Student: A phenylalanine on a loop marks this site, beside a helical leucine and an aspartate. The target is an Actinomycetota protein often found clustered with signal peptidase and/or RNaseHII, and the binder is a nanobody, numbered sequentially along its chain.

Target: MSAYDIEAYENEQQLELYHEYRDVVGLFNFVVETERRFYLANYADVQMHQSAAGDIYFEVVMDDVWVWDIYRPSRFVKRVRVVTFKDVNVEELNKPEIEMPPSQV

Starting design: EVQLVESGGGLVQAGGSLRLSCAASGFIDDTIFEGWYRQAPGKQRVVVASISSQGFTNYPDSVKGRFTISRDNAKNTVYLQMNSLKPEDTAVYYCAKIGFGGGRAITHWGQGTQVTVSS

Co-folded model of the target and the binder:
Amino acid sequence: MSAYDIEAYENEQQLELYHEYRDVVGLFNFVVETERRFYLANYADVQMHQSAAGDIYFEVVMDDVWVWDIYRPSRFVKRVRVVTFKDVNVEELNKPEIEMPPSQV
Amino acid sequence: EVQLVESGGGLVQAGGSLRLSCAASGFIDDTIFEGWYRQAPGKQRVVVASISSQGFTNYPDSVKGRFTISRDNAKNTVYLQMNSLKPEDTAVYYCAKIGFGGGRAITHWGQGTQVTVSS
Repeated sequence: MSAYDIEAYENEQQLELYHEYRDVVGLFNFVVETERRFYLANYADVQMHQSAAGDIYFEVVMDDVWVWDIYRPSRFVKRVRVVTFKDVNVEELNKPEIEMPPSQV
Repeated sequence: EVQLVESGGGLVQAGGSLRLSCAASGFIDDTIFEGWYRQAPGKQRVVVASISSQGFTNYPDSVKGRFTISRDNAKNTVYLQMNSLKPEDTAVYYCAKIGFGGGRAITHWGQGTQVTVSS
């Protein structure tokens, strides 16, 4: 499989992932964004900790999770725990009833 | 094979109430979410209520406070109580179940039931 074939496959998977995201985003209360991954969740708890060396890090625990990841066979996960030394963004989703044009792919 | 059958739709005056039911037959392995979607003519199907396997519920602002999803596990049935109905709630209502089977999530859809709200 060539590098071009891998890139084309990944581009198709990203489009499929975006369509799945649009279909499921209304099922969740929160967006959680870490350096590496984007999550949808219905429960999110962020705890700040200090390592023995004095560095600040975050522990994020999520329930009822959907993971933005093209390589997963299923993106729904019951619980996710992330430990990171980077920023964590948690947003409560607004719930407008969003309409999309019927012909949009 | 899984089949979802909606019932309880119909014609109702604005301000009225309806209760939709979704009965499932067959086996859905490891249900993750159950929900109600609606589709008005010429518009995209959108979620109006959902309940997770862990009991979390979600509603868009347009129906929050008026619609309530509930589940009766003994009857394998999901309900949508719709109160204070408005003409803009007119749509075909579909129930959906997202189950985990064969290592992946699969969405099952019902056939839809028409709800028409007259002014």

How do they meet?

Tutor: Every structure and binding outcome here is a computational prediction, and none comes from an assay. That phenylalanine, target F76, touches binder I32 and F33 in CDR1 and A105 in CDR3. F33 also rests against target L27 and F28. CDR2 faces target N42, Y43 and D64, while framework R38 forms a salt bridge with target E97.

Student: How does editing the binder with F33→K/N58→Y/A105→L alter the interaction?

Tutor: The predicted interaction is diminished, so the start remains the working design. Lysine brings charge to a hydrophobic patch, and tyrosine replaces a CDR2 asparagine that hydrogen-bonds to target N42, K95 and the L27 backbone. The mutant has no reliable placement, and no single edit can be blamed.

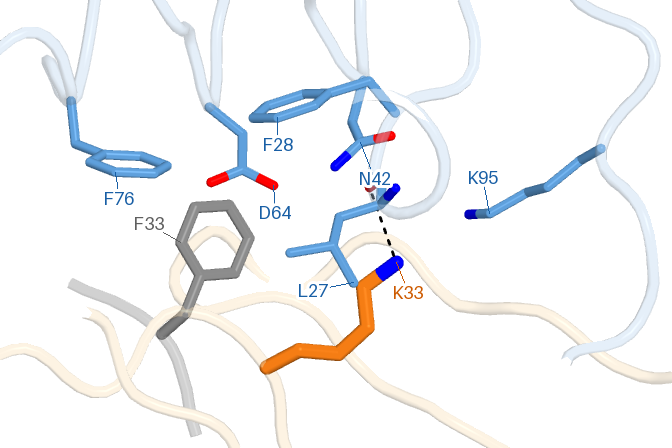
F33→K near target L27, F28 and F76, with the old side chain gray, the new one orange and target residues blue. In every panel, a dashed line is a polar contact in that particular model; only those that persist from model to model count as bonds in the text.

Student: Suppose Q54→S/F56→Y/N58→Y were present. Would this be a poorer binder?

Tutor: Yes, a far poorer one in the prediction. All these edits fall in CDR2, where Q54 and F56 lie against target D64. How the mutant sits is uncertain, so its new contacts are unknown.

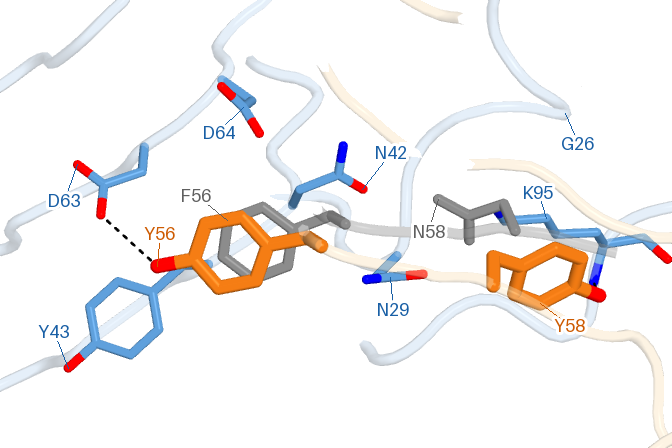
F56→Y and N58→Y with target N42, Y43, D64 and K95.

Student: Is F33→Y/N58→F/F100→S a weaker or stronger partner?

Tutor: Much weaker, as computed, with no trustworthy pose. Phenylalanine cannot make the side-chain hydrogen bonds of binder N58, and serine removes the CDR3 ring that touches target S74. Either might contribute.

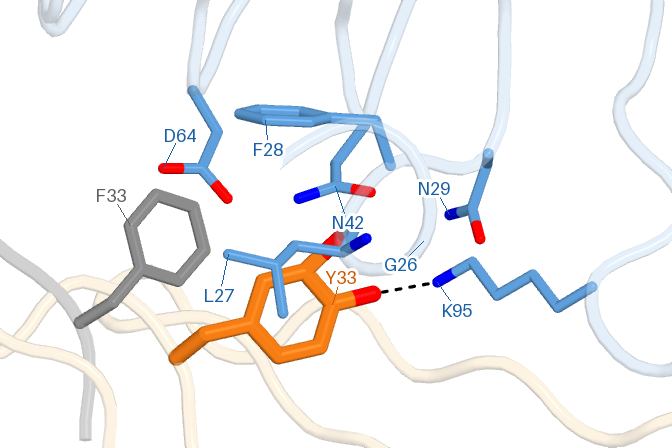
F33→Y with target L27, F28 and D64.

Student: Would F56→Y alone bind more weakly than the working design, or more strongly?

Tutor: More strongly, the prediction says. The ring keeps its contacts with target N42, Y43 and D64, and now also touches and hydrogen-bonds to D63. The added hydroxyl seems to suit this polar, acidic surface. This mutant becomes the working design.

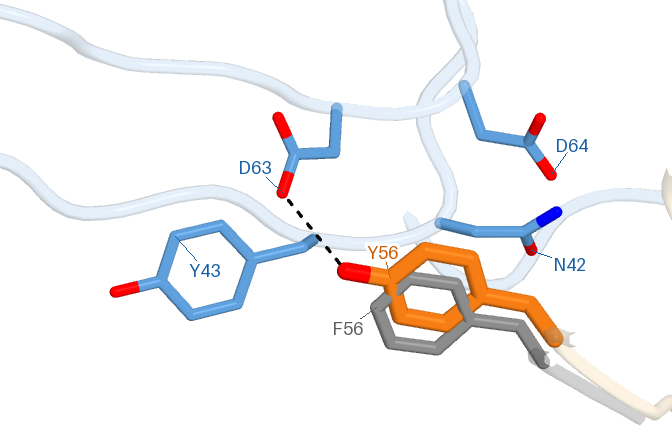
F56→Y with target N42, Y43, D63 and D64.

Student: True or false: Y56→W/N58→S/F100→Y and the working design bind about equally?

Tutor: True, as modelled, so these edits are not kept. Tryptophan covers the same residues but drops the hydrogen bond to target D63. Serine bonds to target N29 and K95, giving up L27 and N42, while the new tyrosine bonds to the backbone of target R75. Gains and losses may cancel.

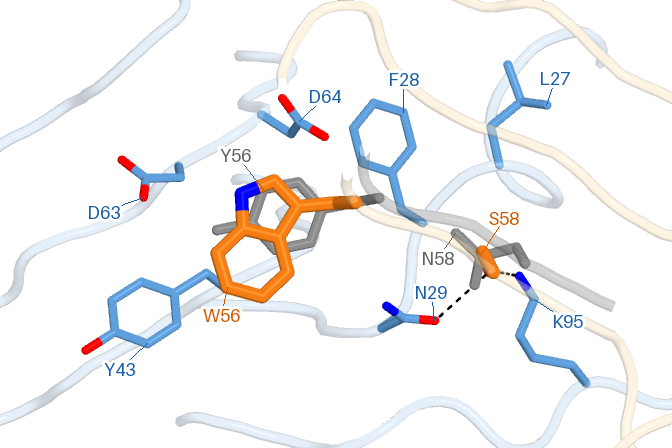
N58→S and Y56→W with target N29, Y43, D63 and K95.

Student: What does A105→L do to the interaction?

Tutor: It greatly enhances the predicted interaction, and joins the working design. Alanine touches only target F76, whereas leucine also reaches E20 and V24 on the helix, probably burying more nonpolar surface. Nearby in CDR3, F100 and the G103 backbone gain contacts with target R75. The same edit is in the first mutant, so a losing combination can hide a useful change.

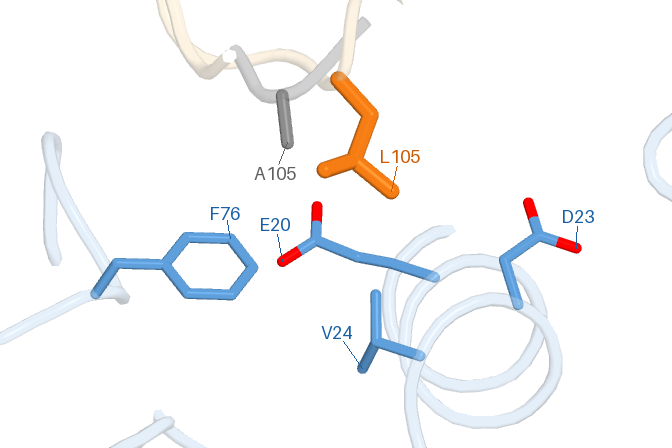
A105→L with target E20, D23, V24 and F76.

Student: If S50→I were present, would binding be poorer?

Tutor: Yes, it is expected to be far poorer. This CDR2 serine only grazes target L27. Isoleucine presses against it, but binder N58 loses its packing with target L27 and F28, as does binder Y56 with target D64. The extra bulk may push its neighbours out of place.

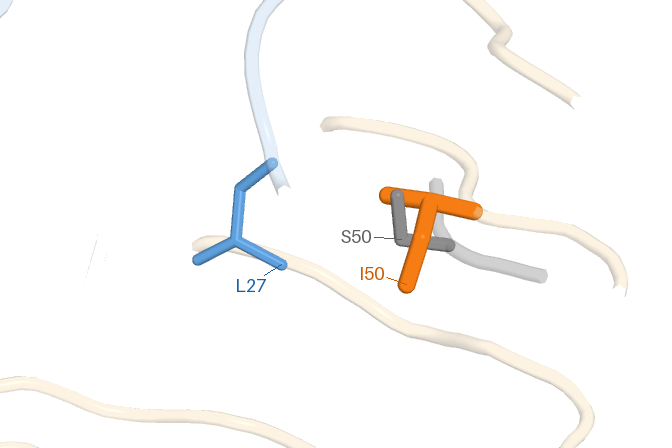
S50→I with target L27.

Student: Does Q54→S/N58→Y/R104→G make a weaker or stronger partner?

Tutor: A much weaker one, by prediction, with no dependable pose. Binder R104 has no lasting target contact, but Q54 hydrogen-bonds to target D64 and the K78 backbone. Every mutant so far with an aromatic ring at binder 58 fares badly, which suggests crowding, although that edit never appears alone.

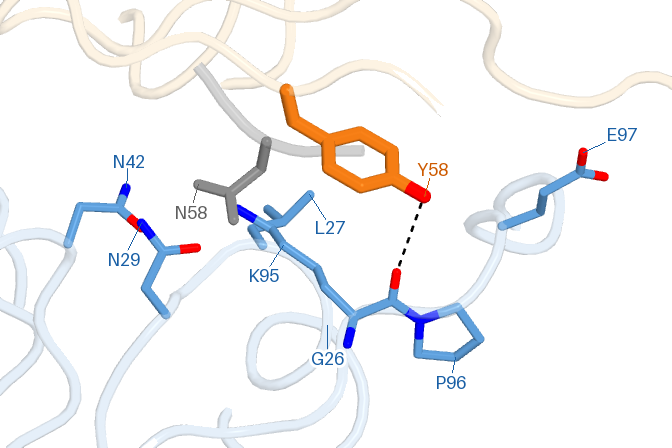
N58→Y with target L27, N29, N42 and K95.

Student: Would F33→I bind more weakly than the working design, or more strongly?

Tutor: Far more weakly, as computed. Isoleucine keeps target L27 but loses F28 and F76, and binder Q54 loses its hydrogen bond to target D64. Being hydrophobic is apparently not enough: a side chain that branches close to the backbone may be unable to span this patch.

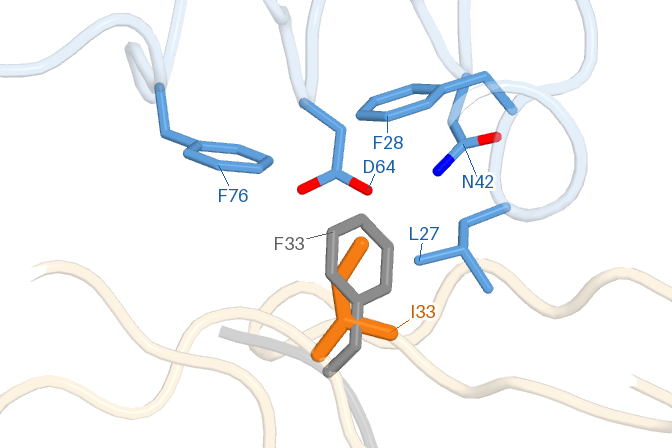
F33→I with target L27, F28 and F76.

Student: Here is a claim: F33→W binds about as well as the working design. True or false?

Tutor: False; its predicted binding is far worse. Tryptophan also keeps only target L27, and binder N58 stops packing against target L27 and F28. The larger ring probably cannot settle where phenylalanine does.

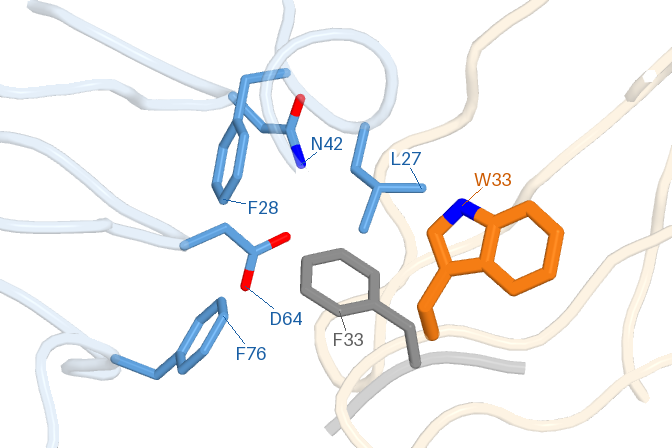
F33→W with target L27, F28 and F76.

Student: How does I32→P/S53→E/G102→H change the interaction?

Tutor: The modelled interaction is enhanced, and all these edits enter the working design. Proline keeps isoleucine's contact with target F76. Glutamate and histidine just brush target K78 and P73 respectively, from positions that had no steady contact. Elsewhere, binder F33 gains target D64 and binder I98 gains target L27, while binder L105 loses target F76. Proline may stiffen CDR1, and glutamate may complement the lysine's charge, but the contacts don't single out a cause.

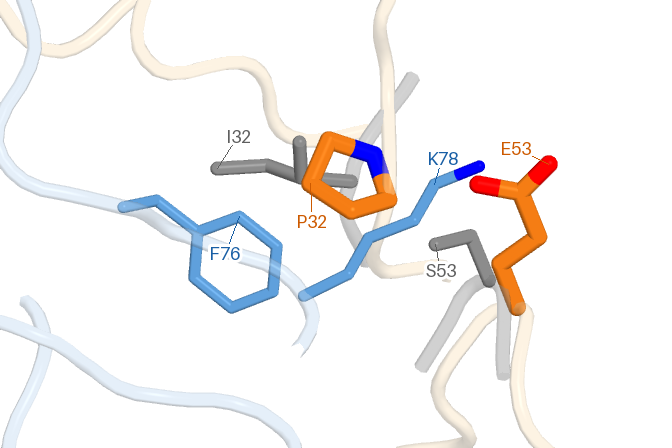
I32→P and S53→E with target F76 and K78.

Student: Suppose the binder carried F33→Y. Would it be poorer?

Tutor: No, it is predicted to be about as good, and F33 stays. Tyrosine touches the same target residues, L27, F28, D64 and F76. There seems to be room for its hydroxyl, with no clear benefit.

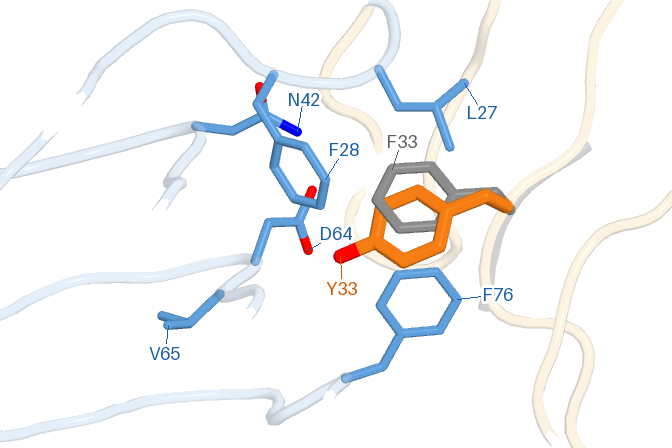
F33→Y with target L27, F28, D64 and F76.

Student: Is the Y56→N mutant a weaker or stronger partner?

Tutor: Weaker, it appears from the prediction. Asparagine touches and hydrogen-bonds to target D64, but gives up N42, Y43 and D63. A short polar group seems a poor exchange for the ring's broad coverage.

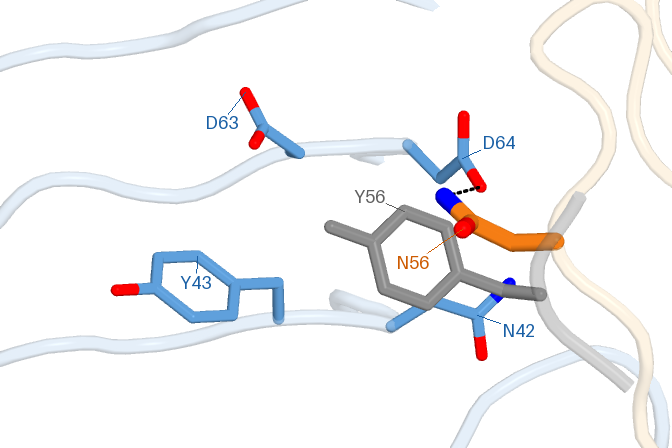
Y56→N with target N42, Y43, D63 and D64.

Student: Would F33→L bind more weakly or more strongly?

Tutor: Probably neither; computed binding is roughly equal, so the working design stands. Leucine loses target D64 but still spans L27, F28 and F76. Its isomer isoleucine does not, which suggests that shape matters more here than aromaticity.

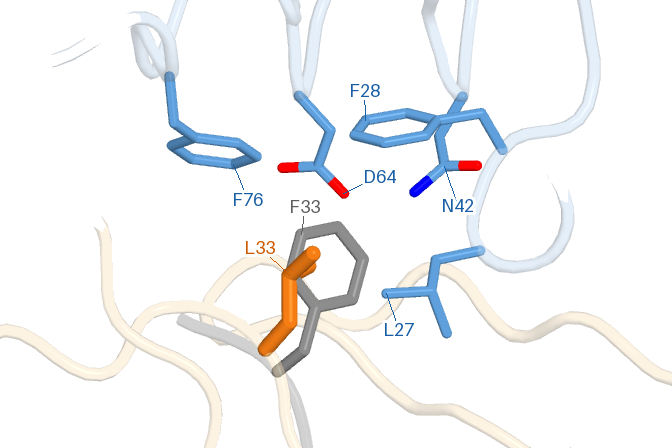
F33→L with target L27, F28, D64 and F76.

Student: True or false: Q54→D and the working design bind about equally?

Tutor: False; the mutant is predicted to bind worse. Glutamine hydrogen-bonds to target D64 and the K78 backbone. Aspartate trades those bonds for a salt bridge with K78, and sets its negative charge close to D64. The repulsion and lost bonds plausibly outweigh the new attraction.

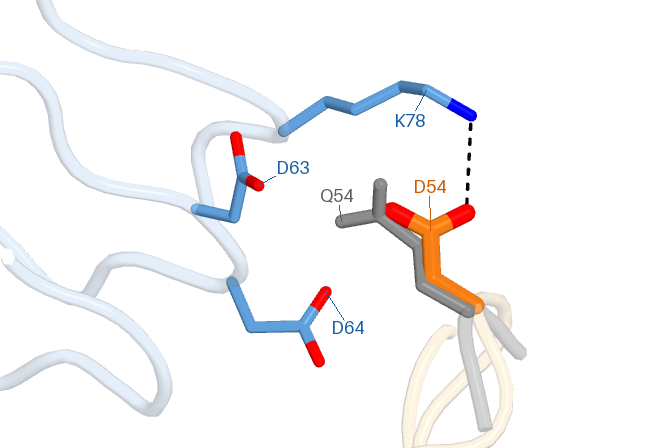
Q54→D with target D63, D64 and K78.

Student: How does Y56→L affect the interaction?

Tutor: The computed interaction is diminished. Leucine holds target N42 and D64 but misses Y43 and D63, hydrogen bond included. New framework contacts with target E99 and M100 apparently don't compensate. Unlike binder position 33, this one seems to need a ring's reach.

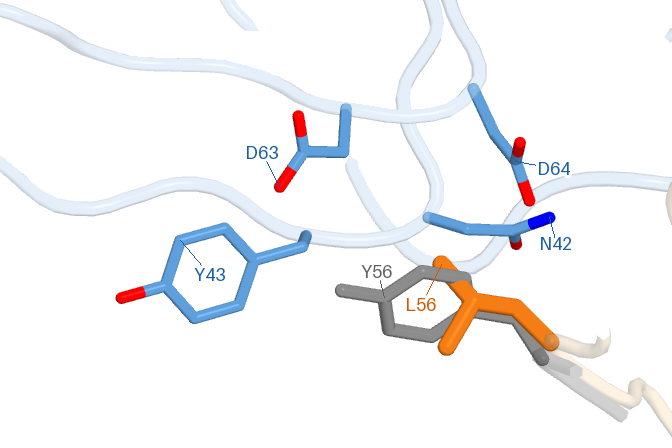
Y56→L with target N42, Y43, D63 and D64.

Student: With S50→V/E53→D/L105→E, would the binder be poorer?

Tutor: Yes, far poorer by prediction, and its placement is unresolved. Valine adds a branch where serine skims target G26 and L27, and aspartate shortens the side chain near target K78. Glutamate replaces a leucine lying against target D23 and V24, where negative charge is probably unwelcome. Their effects cannot be separated.

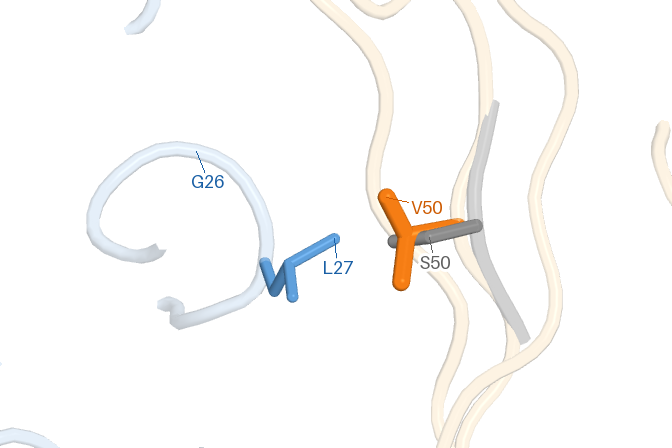
S50→V with target G26 and L27, the mutant laid onto the working design's pose.

Student: Which design ranks best overall?

Tutor: The one carrying I32→P/S53→E/F56→Y/G102→H/A105→L. Its predicted binding is far better than the start's, and its interface is modelled with confidence.

Final design: EVQLVESGGGLVQAGGSLRLSCAASGFIDDTPFEGWYRQAPGKQRVVVASISEQGYTNYPDSVKGRFTISRDNAKNTVYLQMNSLKPEDTAVYYCAKIGFGHGRLITHWGQGTQVTVSS

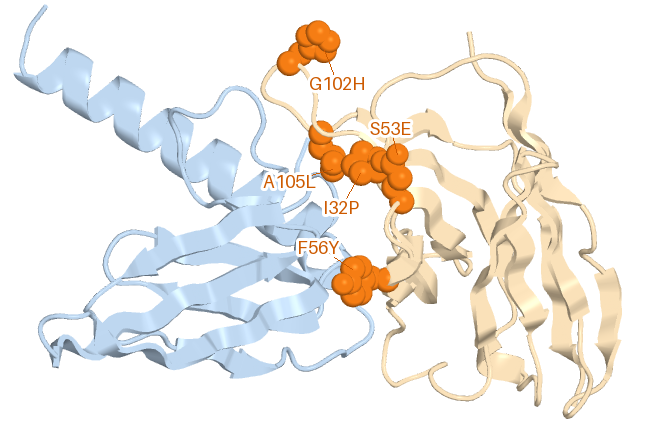
The whole final complex, with the target pale blue, the binder pale orange and side chains that differ from the start as orange spheres.

Student: So what does this target want from a binder?

Tutor: The predictions favor well-fitted hydrophobic side chains next to a polar CDR2. Binder 33 should span target L27, F28 and F76, as phenylalanine, tyrosine and leucine do, and leucine at binder 105 reaches the target helix around V24. Binder 56 does best with a ring that extends to target D63, with tyrosine the best supported choice. Binder Q54 and N58 supply hydrogen bonds without adding charge, and binder 50 is best left small. The framework, unedited here, holds the target loop from K95 to P102.

They disfavor isoleucine or tryptophan at binder 33, branched bulk at 50, aspartate at 54 beside the target's own acid, and asparagine or leucine at 56. Aromatic rings at binder 58 also look worth avoiding, though that evidence comes only from combined edits.